Mutating a minibinder against the methyltransferase RsmD

The target is the 16S rRNA (guanine(966)-N(2))-methyltransferase RsmD from Bacillota: MRVIGGEAKRCRLATLKGKDLRPTSERVKEALFNILANRVPGSRFLDLFAGTGGIGIEALSRGAESAVFVERDPRAVKLIRENLERTGLSNRAQVYGRDVLSLLPYLARKKERFDLVYIDPPYQRGYEKKVLRLLAELDLLEAEGLVVVESSARELPPDKVHRLVLKRRERYGDTALSFYALEEEKVCE

The starting binder has 63 residues: QRKIDYKKLWNLYSAEEKYNFIKIYWEAKGAEPPKIEDEEELEFYTEDELKDIFEAVKKKYLQ

Predicted starting complex, target first:
């Protein structure tokens, strides 16, 4: 997989050793960043279930102010760190080798807030909903923050979870991207 | 059939001991351990994370 755009464009990222790059992964990443467009420069980006860091690194390359990567598997974290070094983007990155559901409360305790959140969980039922709920409840999103969930097209996340409302959904083969924003709070008068 | 309360076990150790256990786990996976500068982070480990850590510690010292 390669960085597609930005300052680290064409830099090759280490992924699963011994596996070929998958065109749909680069296709999905390109489509994602075409949609995100001018939201990326200057953004605080959160890459949940980050894998080898391809999404968060692309955001940094395209001008994100910072990216936080959360990945539980130490072997994947090692690759994230290697890829950040290869791209020269380490100084704007923070990597947590932690479980997503446990780290989000910690980040909220530290008063962290994010403009863009990407969620690509493993094939376990309910992770998408659980993470969306935590993001809505823990005050981790800026008011105009956008949350993107990558999922199987056969297992779509809900249209609404707490105050997070689906704004857009795109399908690329067996992969779906679902985009959520916070529902505007109405003042009862 | 084990019913280990890993959070209770974790709370018996000092921050230094917890960091050493995390180091053992990461090195067993062939990765450099994280630098945990904020000890408050140690309070947020899940049972599943702690299970993995303690299994690695057990394996190192018992086998």
């Amino acid at each position: 997989m390669r960085v597609i755009g930005g300052e680290a464009k064409r830099c090759r990222l280490a992924t699963l050793k011994g596996k070929d790059l998958r065109p749909t992964s680069e296709r999905v990443k390109e489509a994602l960043f075409n949609i995100l467009a001018n939201r990326v420069p200057g953004s605080r980006f959160l890459d949940l279930f980050a894998g080898t860091g391809g999404i968060g690194i692309e955001a940094l390359s395209r001008g994100a102010e910072s990216a936080v990567f959360v990945e539980r598997d130490p072997r994947a974290v090692k690759l994230i760190r290697e890829n950040l070094e290869r791209t020269g983007l380490s100084n704007r990155a923070q990597v947590y080798g932690r479980d997503v559901l446990s780290l989000l409360p910690y980040l909220a305790r530290k008063k962290e807030r994010f403009d863009l959140v990407y969620i690509d969980p493993p094939y376990q039922r309910g992770y998408e909903k659980k993470v969306l709920r935590l993001l809505a409840e823990l005050d981790l999103l800026e008011a105009e923050g956008l949350v993107v969930v990558e999922s199987s097209a056969r297992e779509l996340p809900p249209d609404k979870v707490h105050r997070l409302v689906l704004k857009r959904r795109e399908r690329y083969g067996d992969t779906a991207l679902s985009f959520y924003a916070l529902e505007e709070e109405k003042v009862c008068e | 059939q084990r019913k280990i309360d890993y959070k209770k076990l974790w709370n018996l150790y000092s921050a230094e001991e917890k960091y050493n256990f995390i180091k053992i786990y990461w090195e067993a996976k062939g990765a450099e351990p994280p630098k945990i500068e904020d000890e408050e982070e140690l309070e947020f480990y899940t049972e599943d994370e702690l299970k993995d850590i303690f299994e690695a510690v057990k394996k190192k010292y018992l086998q």

The site on the target is rich in positive charge, from Arg72, Arg75, Lys78, Arg81, Arg98, Arg109 and Lys110. Among these lie a helical patch at Pro74 and Val77, a strand carrying Tyr96 and Gly97, a loop carrying Asp99, and another helix with Ser102, Pro105 and Tyr106.

All structures here, and all verdicts on binding, come from computation rather than measurement. Each round mutates the baseline, meaning the best binder so far, and is compared with it.

1. Does p.Lys29Asn + p.Tyr45Met enhance binding? Yes, it is predicted to, and the pair enters the baseline. In the binder's second helix, Asn29 still rests on target Pro74 but removes a positive charge beside target Arg75, plausibly easing repulsion. Loop residue Met45 only grazes target Arg98, which Tyr45 lay against, and the backbone of binder Glu41 gains a hydrogen bond to that arginine. Either mutation could be responsible.

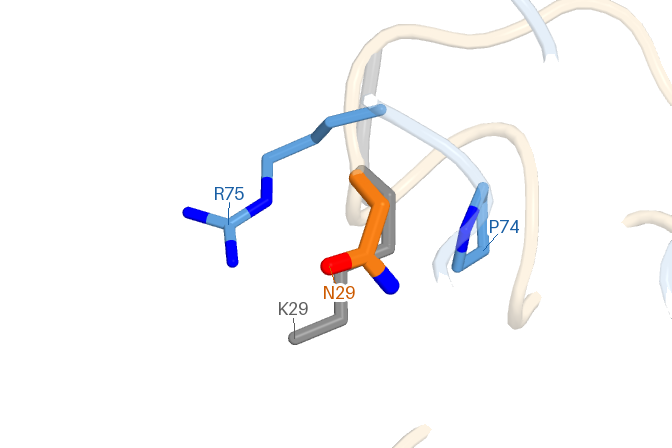
Binder p.Lys29Asn beside target Pro74 and Arg75, with the old side chain gray, the new one orange and target residues blue. Dashes in these pictures mark polar contacts in a single prediction; the text follows the consensus of the predictions, so the two can differ.

2. If we make p.Glu41Asp, do we lose affinity? Yes, predicted affinity falls sharply. Glu41, in the binder's third helix, lies against target Tyr96 and Tyr106 and forms a salt bridge with Arg98. Aspartate keeps the charge but is one carbon shorter, so reach may matter. The variant has no reliable docked arrangement to confirm this.

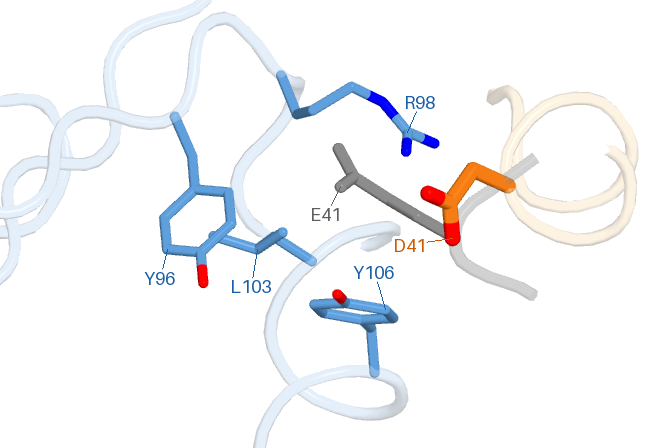
Binder p.Glu41Asp with target Tyr96, Arg98 and Tyr106.

3. Would p.Glu49Asp + p.Asp52Leu bind better or worse than the baseline? Far worse, the prediction says. In the binder's fourth helix, Glu49 pairs with target Arg98 and hydrogen-bonds to Ser102 and the Asp99 backbone. Asp49 trades all this for a salt bridge to target Arg72. Leu52 gives up Asp52's bridge to that arginine and finds no lasting partner.

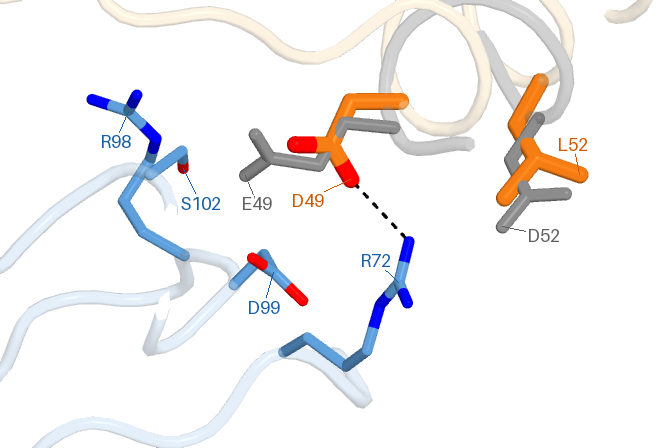
Binder p.Glu49Asp + p.Asp52Leu with target Arg72, Arg98, Asp99 and Ser102.

4. Does p.Glu41Asp + p.Glu49Tyr strengthen binding? No, modelled binding is greatly reduced, and the binder's placement is uncertain. Both glutamates that pair with target Arg98 are replaced, one by a shorter acid and one by an uncharged ring. Asp41 was already costly alone, so this says little about Tyr49.

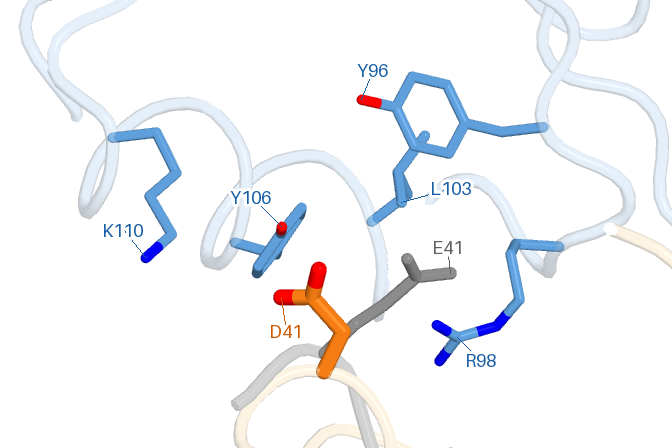
Binder p.Glu41Asp, laid onto the earlier design's pose, with target Tyr96, Arg98 and Tyr106.

5. Does p.Trp26Asn + p.Pro34Glu cost affinity? Yes, a large loss is predicted. Trp26, in the binder's second helix, covers target Pro74, Val77 and Gly97, whereas the small, polar Asn26 just brushes Pro74. Binder Glu34, in a loop, and Glu43 gain salt bridges to target Arg81 and Arg109, but three backbone hydrogen bonds disappear. The new charge pairs apparently cannot offset the lost packing and bonds.

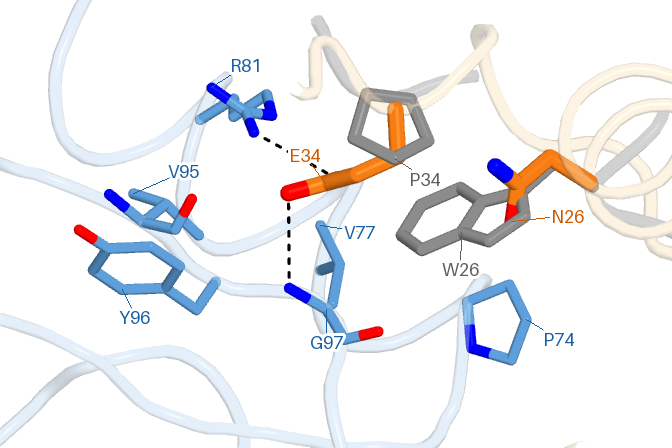
Binder p.Trp26Asn + p.Pro34Glu with target Pro74, Val77, Arg81 and Gly97.

6. Suppose we are considering p.Thr46Gln + p.Glu49Asp: is it better or worse? Much worse in the model, which cannot place it with confidence. Binder loop residue Thr46 sits against target Asp99 and Ser102, next to the bonds made by binder Glu49. Lengthening one side chain while shortening the other may upset this shared patch.

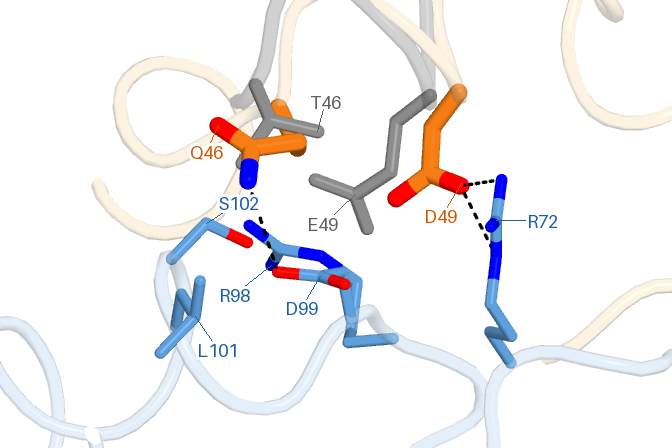
Binder p.Thr46Gln + p.Glu49Asp with target Arg98, Asp99 and Ser102.

7. Does p.Ala31Val enhance binding? Yes, computed binding improves, and Val31 joins the baseline. Ala31, in the loop after the binder's second helix, touches only target Pro74, while valine also reaches Lys78. The added nonpolar contact seems to outweigh losing the backbone hydrogen bond from binder Gly30 to that lysine.

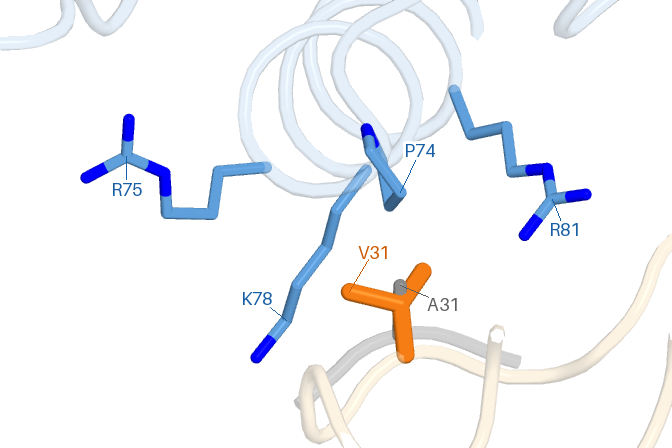
Binder p.Ala31Val with target Pro74 and Lys78.

8. If we make p.Glu49Asp alone, do we lose affinity? Yes, it is expected to fall steeply. The shorter acid again pairs with target Arg72 in place of Arg98, and sits near the like charge of Asp99. Binder Phe44 also loses its bond to target Ser102, and binder Thr46 its contact with target Asp99. Glutamate's length appears to hold this patch together.

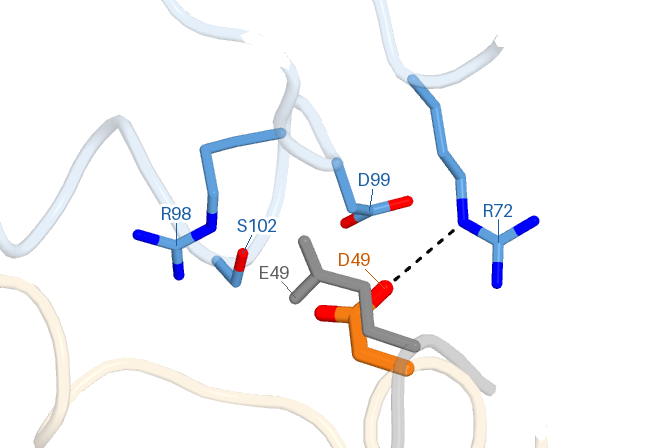
Binder p.Glu49Asp with target Arg72, Arg98, Asp99 and Ser102.

9. How does p.Glu17Gln + p.Glu37Asp compare with the baseline? Better; predicted binding improves, and both mutations are carried forward. Neither binder position, 17 in the second helix or 37 in a loop, keeps a steady hold on the target before or after. The contacts do not explain the gain.

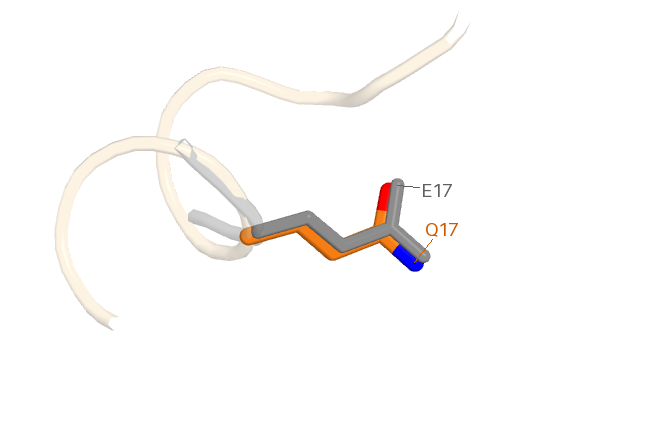
Binder p.Glu17Gln, with no target residue close enough to draw.

10. Does p.Glu32Leu + p.Glu41Asp improve binding? No, the model has it much reduced. Binder loop position 32 bonds to target Arg81 through its backbone, which leucine preserves, although a negative charge is removed. Asp41 here reaches target Arg98 and Tyr106 but misses Tyr96, suggesting that the salt bridge alone is not enough.

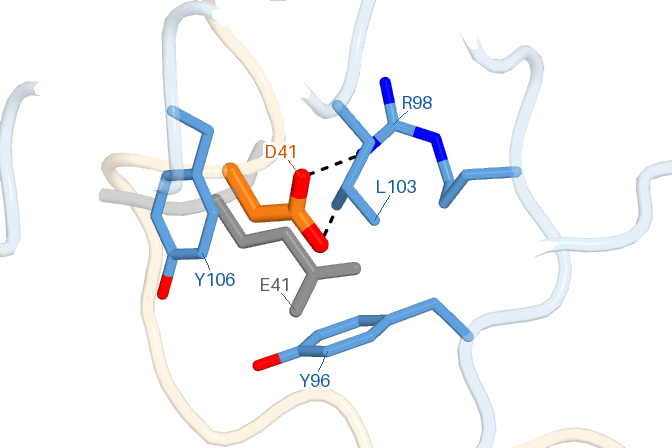
Binder p.Glu41Asp with target Tyr96, Arg98 and Tyr106.

11. Do we lose affinity with p.Phe44Lys + p.Glu49Gly? Yes, heavily by prediction, and no dependable complex emerges. Binder loop residue Phe44 nestles against target Pro105, Tyr106 and Arg109. Lysine would bring positive charge to an already basic surface, while Gly49 has no side chain to bond with. Either could be damaging.

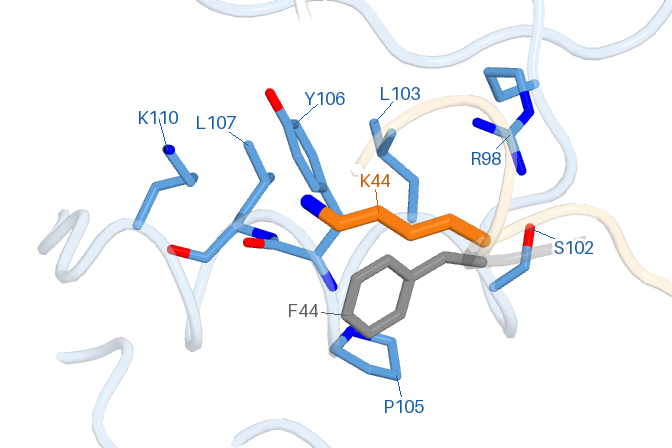
Binder p.Phe44Lys, laid onto the earlier design's pose, with target Arg98, Pro105 and Tyr106.

12. Is p.Glu49Met + p.Asp52Asn a better or worse binder? Worse; computed binding drops. Both acids become neutral, losing their salt bridges to target Arg98 and Arg72. Met49 only skims target Arg72 and Gly97, and Asn52 hardly meets Arg72. Similar size seems a poor substitute for charge and hydrogen bonding.

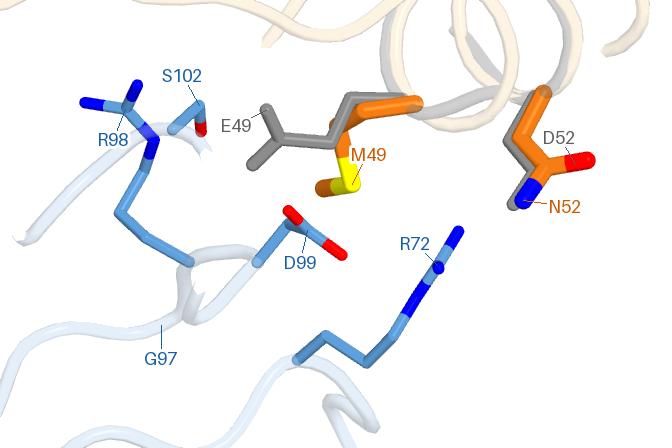
Binder p.Glu49Met + p.Asp52Asn with target Arg72, Gly97 and Arg98.

13. Does p.Asp38Pro + p.Phe44Glu enhance binding? No, a large reduction is predicted. Proline in this binder loop forfeits Asp38's hydrogen bond to target Tyr106 and salt bridge to Lys110. Glu44 pairs with target Arg109 but loses the ring's packing and the backbone bonds to Arg98 and Ser102. One new charge pair probably cannot replace so much.

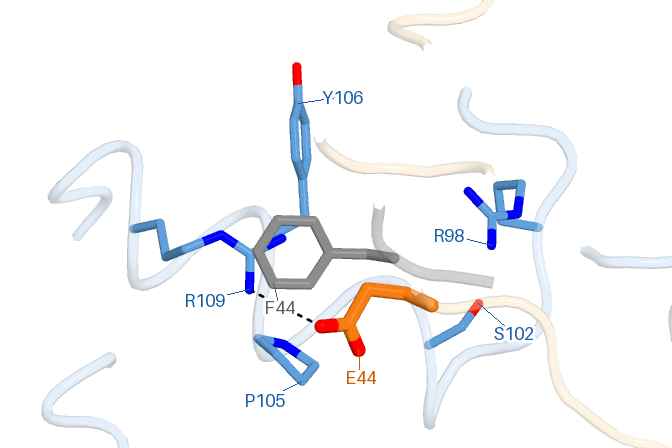
Binder p.Phe44Glu with target Pro105, Tyr106 and Arg109.

14. If we make p.Glu41Gly + p.Asp52Glu, does affinity suffer? Yes, modelled affinity falls a long way. Glu52 keeps the salt bridge to target Arg72. Gly41 offers only a backbone bond to target Arg98, with no salt bridge and no contact with Tyr96 or Tyr106, making it the likelier cause.

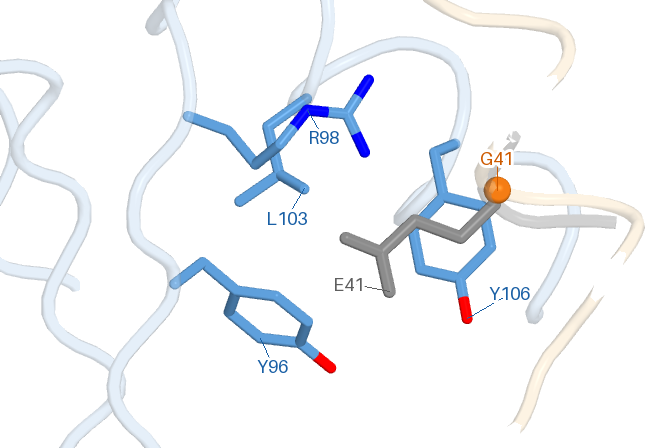
Binder p.Glu41Gly with target Tyr96, Arg98 and Tyr106.

15. Would p.Asn29Phe bind better or worse? Neither; predicted binding is about the same, and Asn29 stays. The ring keeps contact with target Pro74 and adds Arg75, to no evident benefit. This binder position seems to accept quite different neutral side chains.

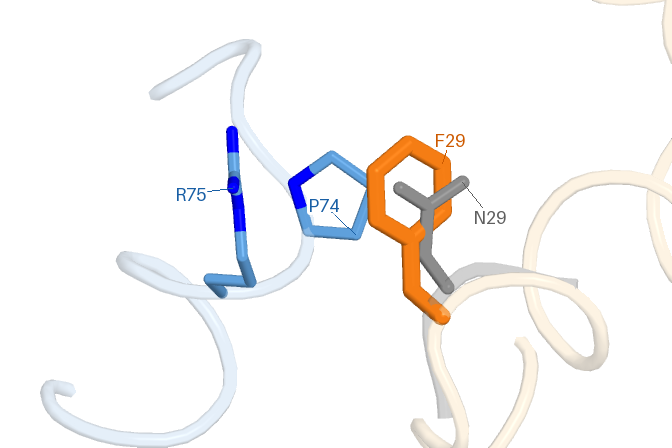
Binder p.Asn29Phe with target Pro74 and Arg75.

16. Does p.Asp37Glu enhance binding? No, computed binding is essentially unaltered, and Asp37 stays. Neither acid at this binder loop position engages the target steadily. Since this reverses half of round 9, that gain may owe more to Gln17, for reasons the contacts do not reveal.

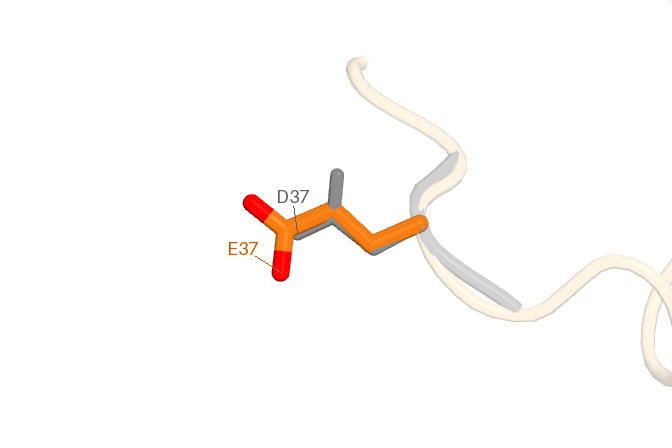
Binder p.Asp37Glu, with no target residue close enough to draw.

The best design is the baseline from round 9, carrying p.Glu17Gln + p.Lys29Asn + p.Ala31Val + p.Glu37Asp + p.Tyr45Met. It is predicted to bind far better than the start, with a confidently modelled interface.

Its sequence is: QRKIDYKKLWNLYSAEQKYNFIKIYWEANGVEPPKIDDEEELEFMTEDELKDIFEAVKKKYLQ

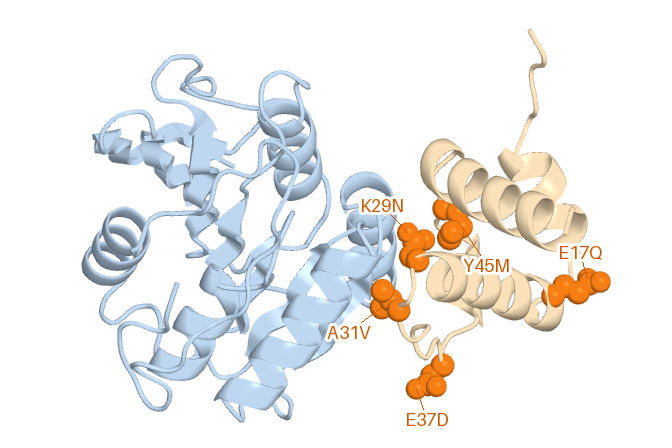
The whole final complex, with the target pale blue, the binder pale orange and the side chains that differ from the start as orange spheres.

What does this target want from a binder? The predictions favor glutamates at binder positions 41 and 49, both paired with target Arg98. Glu41 also lies against target Tyr96 and Tyr106, while Glu49 bonds to Ser102 and the Asp99 backbone. Even aspartate fares far worse at either position.

They also favor nonpolar cover: binder Trp26 and Val31 around target Pro74, and binder Phe44 against target Pro105 and Tyr106. Binder acids at 38, 40 and 52 complement target Lys110, Arg109 and Arg72. Of these supporting positions, only 31 was changed alone, so the case for the others is less direct.

The predictions argue against shortening or neutralizing the two central glutamates, against trading aromatic packing for extra salt bridges and, more tentatively, against a positive charge at binder position 29, beside target Arg75.